Engineer: What surface does the binder cover on this bacterial cupin type-2 domain-containing protein?

Analyst: Mainly strands and loops near the target's N-terminus, mixing hydrophobic and charged side chains. All structures and outcomes here are computed by comparing predicted interfaces, and none is measured.

Engineer: The target is: MILDFNKMPTLKWANFRGGEKDTVVRMYKDTDNRIMFMKLEPGASIGYHRHEDCSEIMYILQGVASAVYDGVEEELQAGMCGYCPKGHSHGMANKGEEDLVFFSVVSEHGAPGGAQEERSRVQNADENKKKKGDTL

The starting nanobody, numbered sequentially along its chain, is: QVQLVETGGGLVQPGGSLKLSCAASGSVDEIYIVGWYRQAPGKQRELVATMQLGGITYSEDSVKGRFTISRDNAKNTVYLQMNSLKPEDTAVYYCNAEGPNDPDIQYWGQGTQVTVSS

The best design so far is our reference. What do D102F, P103G and D104S do in CDR3?

Analyst: Predicted affinity falls sharply, and the model finds no reliable pose. The binder's Pro103 rests against the target's Trp13 and Phe16, Asp104 forms a salt bridge with target Arg17, and Asp102 only grazes the surface. Losing the ring or the charge could hurt, but the effects can't be separated.

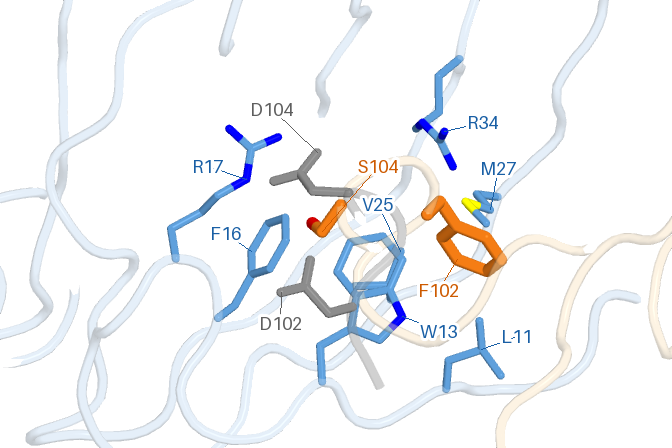
D102F and D104S overlaid on the earlier pose near Trp13, Phe16 and Arg17, with old side chains gray, new ones orange and target residues blue. Only one of the repeated predictions is pictured each time, with dashes for its possible hydrogen bonds; some don't hold up in repeat predictions, and the text doesn't count them.

Engineer: What about Y58F in CDR2 with N101Y in CDR3?

Analyst: That design ranks higher and becomes the reference. Phe58 gives up tyrosine's hydrogen bond to target Thr31 but still lies against Asp30, so the hydroxyl looks dispensable. Position 101 brushes target Lys12, Trp13 and Ala14 before and after. The pose shifts, and neither mutation can be credited alone.

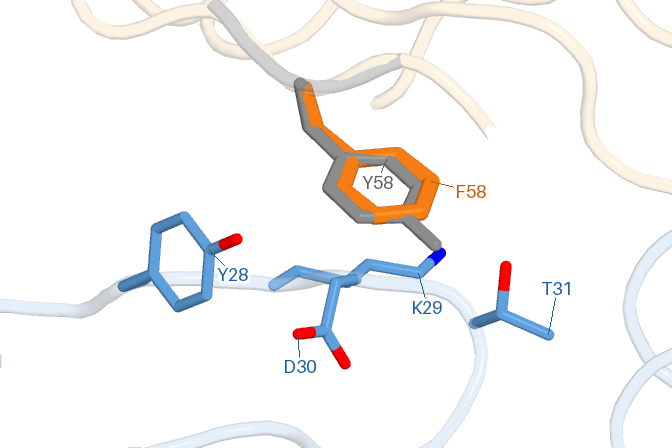
Y58F near target Asp30 and Thr31, with the old binder overlaid on the new pose.

Engineer: And G54V with P103M?

Analyst: It is far less likely to bind, by the model, which cannot place it confidently. Valine adds bulk where CDR2's Gly54 skims target Pro9, and flexible methionine replaces the rigid ring against Trp13 and Phe16. Either could be responsible.

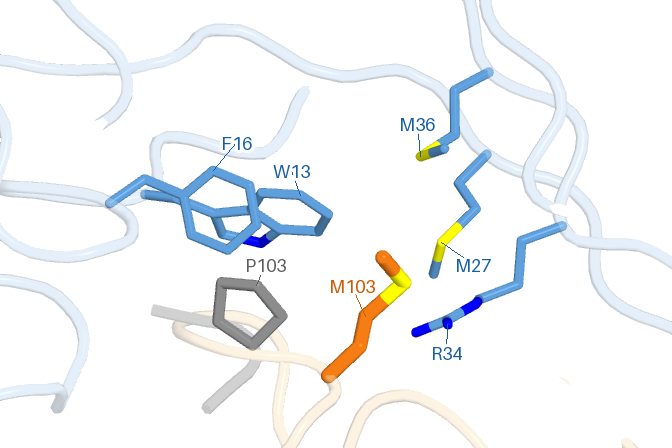
P103M near target Trp13, Phe16 and Met27.

Engineer: How does P100K fare by itself?

Analyst: It ranks far lower, with no dependable pose. Pro100 in CDR3 hydrogen-bonds to target Trp13 through its backbone. Lysine could do that too, so the contacts don't explain the drop.

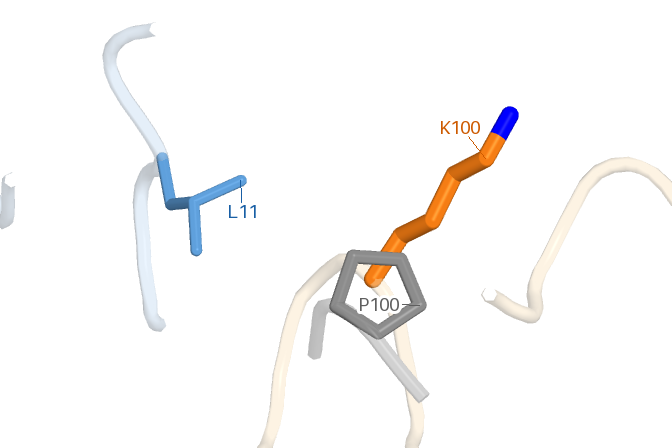
P100K near target Leu11.

Engineer: And Q106H, further along CDR3?

Analyst: It is predicted to bind worse. Glutamine and histidine both make only glancing contact with target Lys29. The pose moves, but no specific cause stands out.

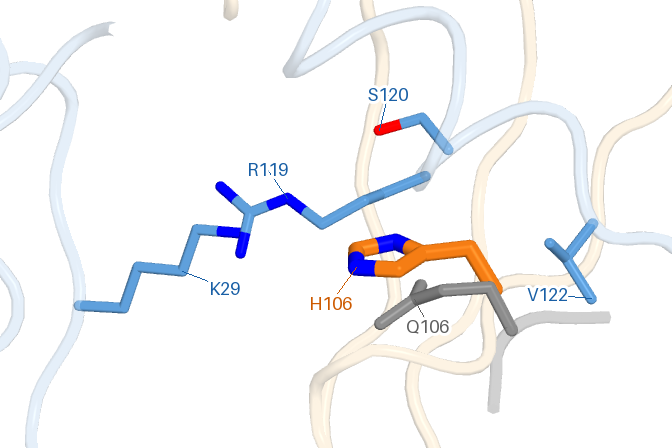
Q106H near target Lys29, Arg119 and Ser120.

Engineer: What happens with Y32M and I33W in CDR1?

Analyst: Predicted affinity falls steeply, and the pose becomes uncertain. Tyr32 covers target Pro9, Leu11 and Met27 and hydrogen-bonds to Met27's backbone, while Ile33 sits against Met27 and Lys29. Removing one ring and inserting a larger one next door may spoil that fit.

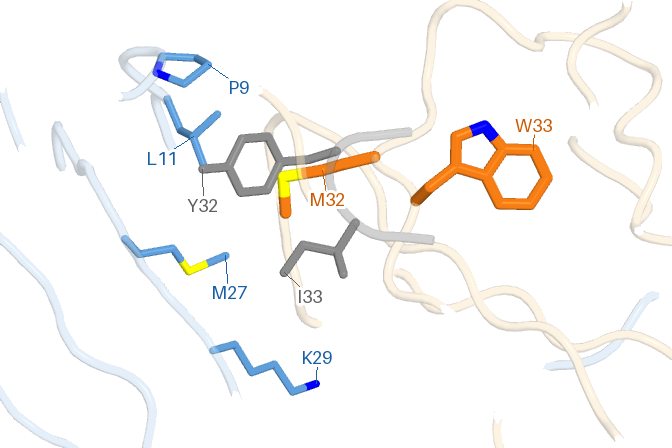
Y32M and I33W overlaid on the earlier pose near target Leu11, Met27 and Lys29.

Engineer: Suppose Q106H comes with L53K in CDR2?

Analyst: The ranking is about level, so the reference stays. Lys53 leans on target Pro9 as leucine does, plausibly through its aliphatic stem. His106 grazes Lys29 and now Ser120 in a shifted pose.

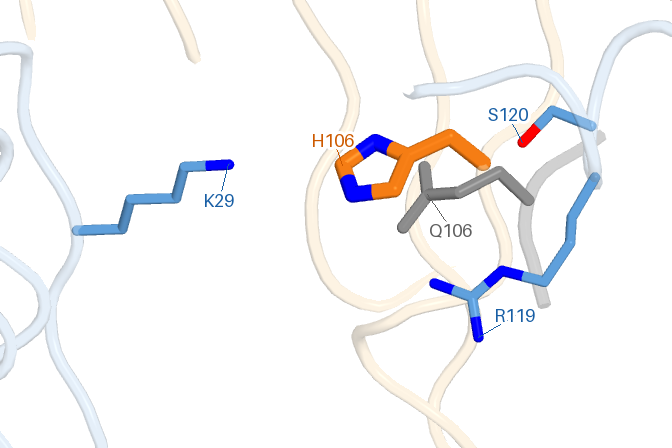
Q106H near target Lys29, Arg119 and Ser120.

Engineer: What about E98P, P100L and D104N in CDR3?

Analyst: The design is predicted to bind much worse and has no trustworthy pose. It removes the charges behind Glu98's salt bridges to target Lys29 and Arg34 and Asp104's to Arg17. Moving a proline may also reshape the loop that bonds to Trp13.

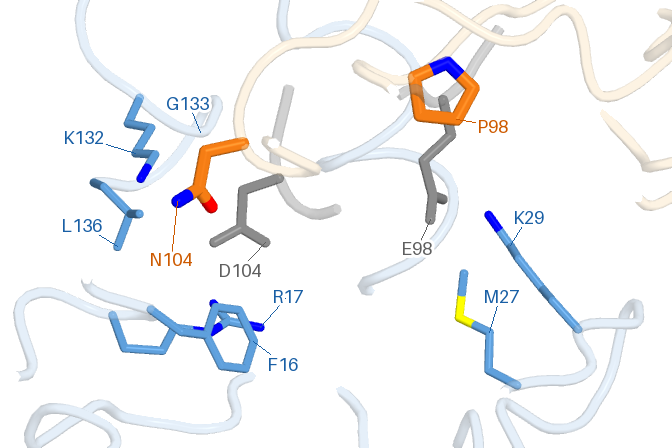
E98P and D104N overlaid on the earlier pose near target Arg17 and Lys29.

Engineer: And T50S in CDR2 with Y101L and D104I?

Analyst: It ranks lower, without a reliable pose. Thr50 only skims target Lys29, and Tyr101 the stretch around Trp13. Isoleucine cannot pair with Arg17 as Asp104 does, which makes that mutation the likeliest suspect.

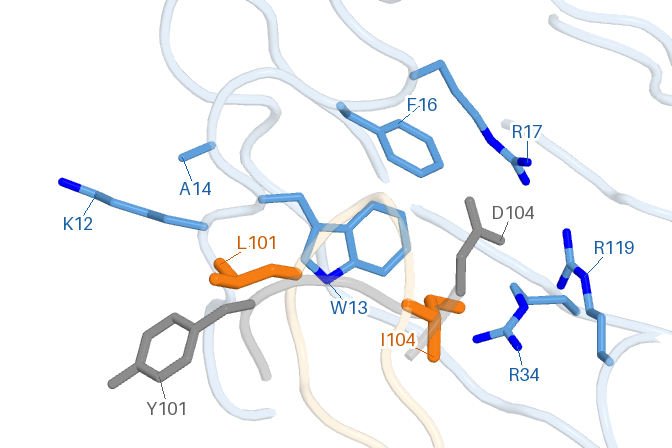
Y101L and D104I overlaid on the earlier pose near target Trp13 and Arg17.

Engineer: What if I56L in CDR2 joins P100K and Q106H?

Analyst: Predicted affinity rises, and all three carry forward. Leu56 keeps the packing on target Met8 and Tyr28, Lys100 keeps the backbone bond to Trp13, and His106 now rests on Arg119. Some contacts disappear: Ile33 with target Met27, framework Leu47 with Asp30, and Gln52's bond to the Lys29 backbone. P100K and Q106H each rank lower alone, so their effects seem to depend on context.

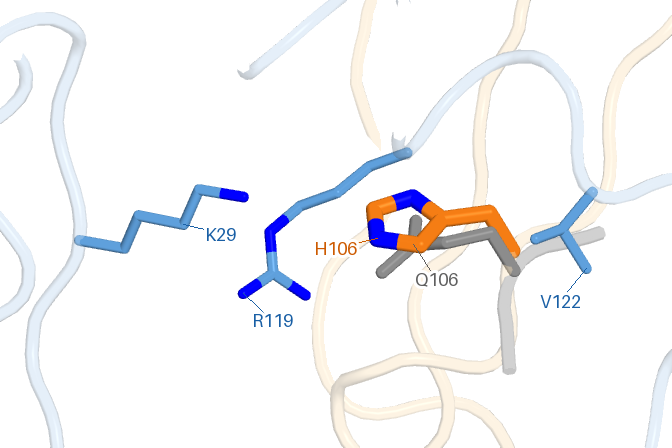
Q106H near target Lys29, Arg119 and Val122.

Engineer: How about L53Q with P103G?

Analyst: That is less likely to bind, by the model. The binder shifts: Gln53 leaves target Pro9, and Gly103 loses proline's contacts with Trp13, Phe16 and Arg119. Tyr32 trades Leu11 and Met27 for Trp13 and Arg34, while Ile33 regains Met27. The original hydrophobic contacts may help hold the binder in register.

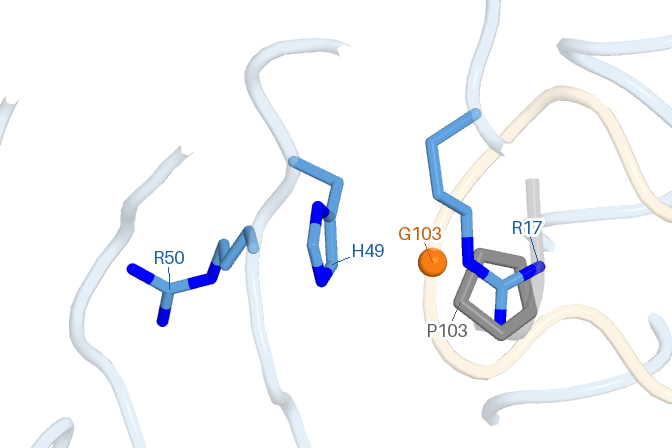
P103G near target Arg17, His49 and Arg50, with the old binder overlaid on the new pose.

Engineer: And F58P, K100N and P103V?

Analyst: The ranking drops a long way, and no pose is convincing. Phe58's ring on target Asp30 and Thr31 goes, as does Pro103's on Trp13 and Phe16. Proline at 58 could also distort the backbone, and Asn100's share is unknown.

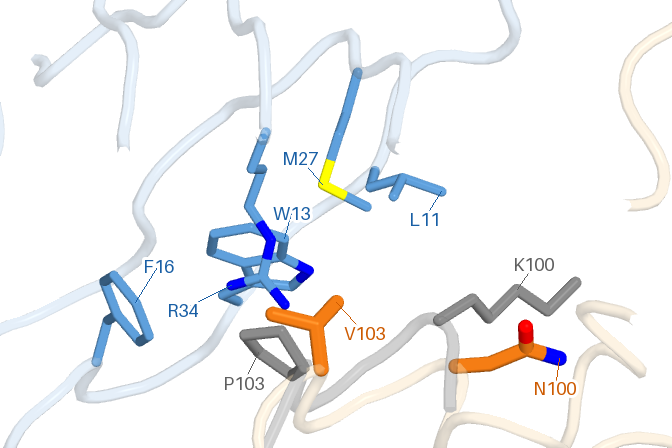
K100N and P103V overlaid on the earlier pose near target Leu11, Trp13 and Phe16.

Engineer: What do D104Y and Y107L do in CDR3?

Analyst: Predicted affinity falls. Tyr104 lies against target Phe16 and Arg17 but forfeits the salt bridge. Position 107 has no lasting contact either way, so the result suggests that packing is a poor substitute for charge at 104.

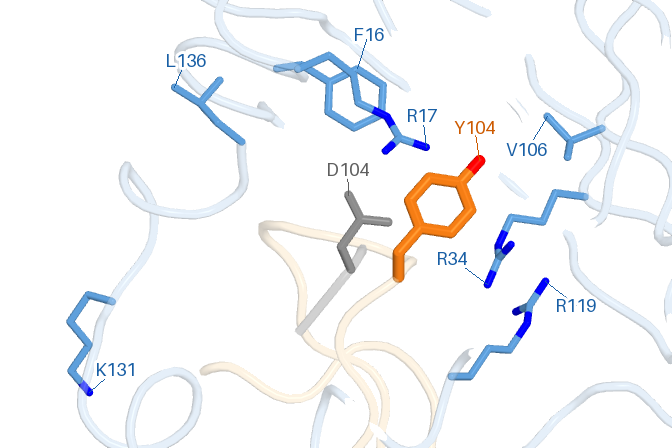
D104Y near target Phe16, Arg17 and Arg34.

Engineer: And Y32W, G54S and D102L?

Analyst: The design is much less likely to bind, by the model, and its placement is unresolved. Tryptophan may be too large for Tyr32's spot on target Leu11 and Met27. Gly54 and Asp102 only brush Pro9 and Trp13, respectively, but could matter for loop shape.

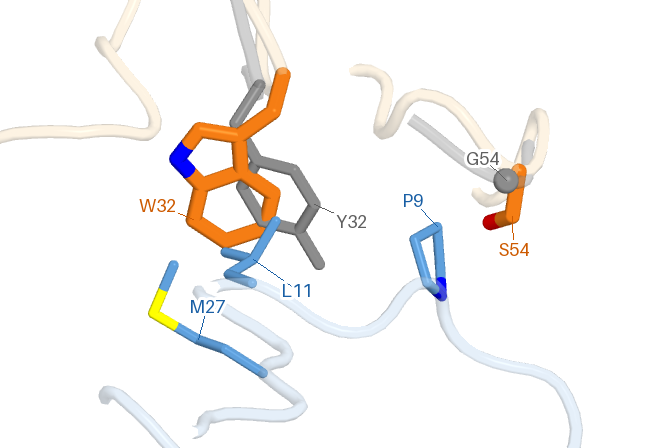
Y32W and G54S overlaid on the earlier pose near target Pro9, Leu11 and Met27.

Engineer: What about V28T in CDR1 with G99S and Y101T in CDR3?

Analyst: Predicted affinity is essentially unchanged, and the reference stands. The pose shifts, but positions 28 and 99 have no stable contact, and Thr101 skims Lys12, Trp13 and Ala14 as tyrosine does. An aromatic ring seems unnecessary there.

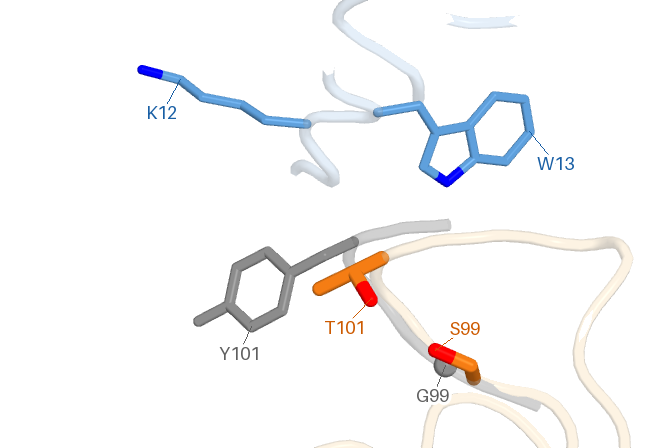
G99S and Y101T near target Lys12 and Trp13.

Engineer: And D29S alone, in CDR1?

Analyst: It is predicted to bind better and becomes the reference. Neither aspartate nor serine holds a contact with the target, so the gain is unexplained, though loop shape or overall charge might contribute.

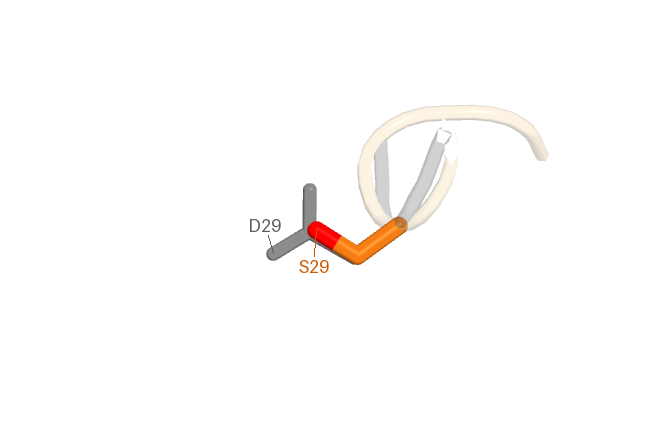
D29S, with no target residue close enough to be drawn.

Engineer: How does Y32F fare with G99S?

Analyst: This design ranks higher, and both mutations are kept. Phe32 stays on target Leu11 and Met27 but loses the Pro9 contact and the bond to Met27's backbone. Ser99 still has no steady partner, and Asp104 comes near the like-charged target Glu117. A plain ring may suit this hydrophobic patch, though neither mutation is isolated.

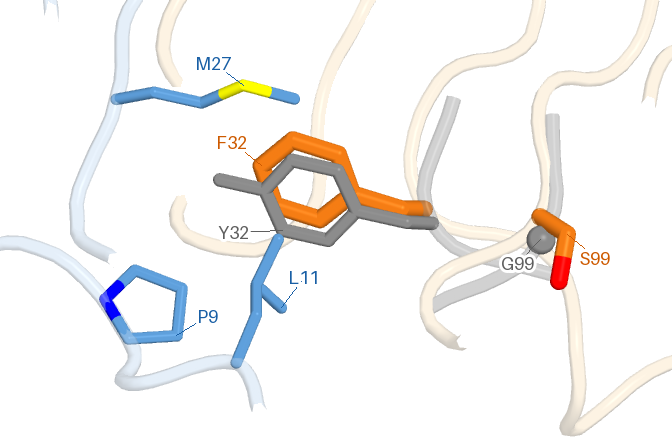
Y32F and G99S with target Pro9, Leu11 and Met27.

Engineer: And F58K, K100Y and Y101F?

Analyst: It is predicted to bind far worse, with no credible pose. Lysine might seem a match for target Asp30, but it replaces a ring resting on Asp30 and Thr31. Tyr100 also adds bulk beside the backbone bond to Trp13, and Phe101 alters a light contact, so the cause is open.

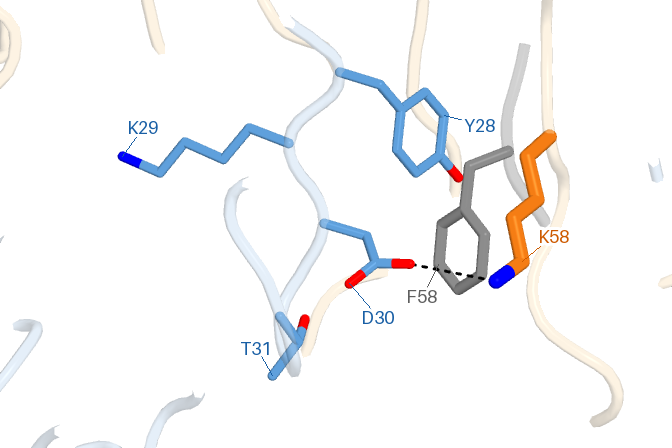
F58K near target Tyr28, Asp30 and Thr31.

Engineer: Which design comes out best overall?

Analyst: The one carrying D29S, Y32F, I56L, Y58F, G99S, P100K, N101Y and Q106H. It ranks far higher than the start and has a confidently predicted interface.

Its sequence is: QVQLVETGGGLVQPGGSLKLSCAASGSVSEIFIVGWYRQAPGKQRELVATMQLGGLTFSEDSVKGRFTISRDNAKNTVYLQMNSLKPEDTAVYYCNAESKYDPDIHYWGQGTQVTVSS

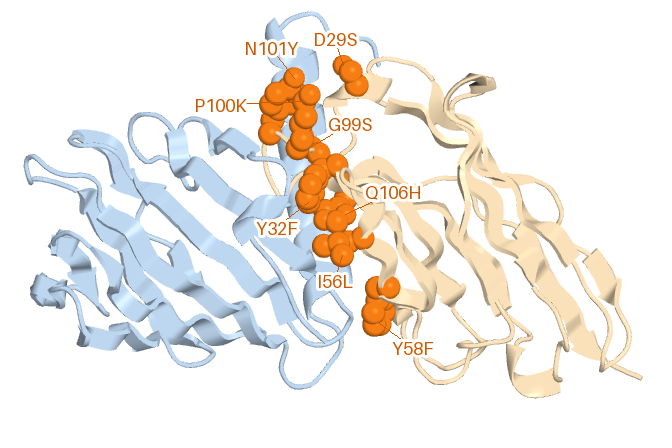
The whole final complex, with the target pale blue, the binder pale orange and side chains that differ from the start as orange spheres.

Engineer: So what does this target want from a binder?

Analyst: The predictions favor hydrophobic packing supported by acidic side chains. The binder's Phe32 covers target Leu11 and Met27, Leu53 meets Pro9, Leu56 meets Met8 and Tyr28, and Phe58 lies on Asp30 and Thr31. Neither ring needs a hydroxyl. In CDR3, they favor proline at 103 against Trp13 and Phe16, Glu98 facing Lys29 and Arg34, and Asp104 facing Arg17. Gln52 bonds to the backbone of Met27 and Lys29, and residue 100 uses its own backbone to reach Trp13.

They argue against replacing Pro103, neutralizing those acids, removing the ring at 58, or putting tryptophan at 32 or 33, although that evidence comes from combined mutations. Position 101 looks more tolerant, while changes at 100 and 106 are best judged together with the rest of the design.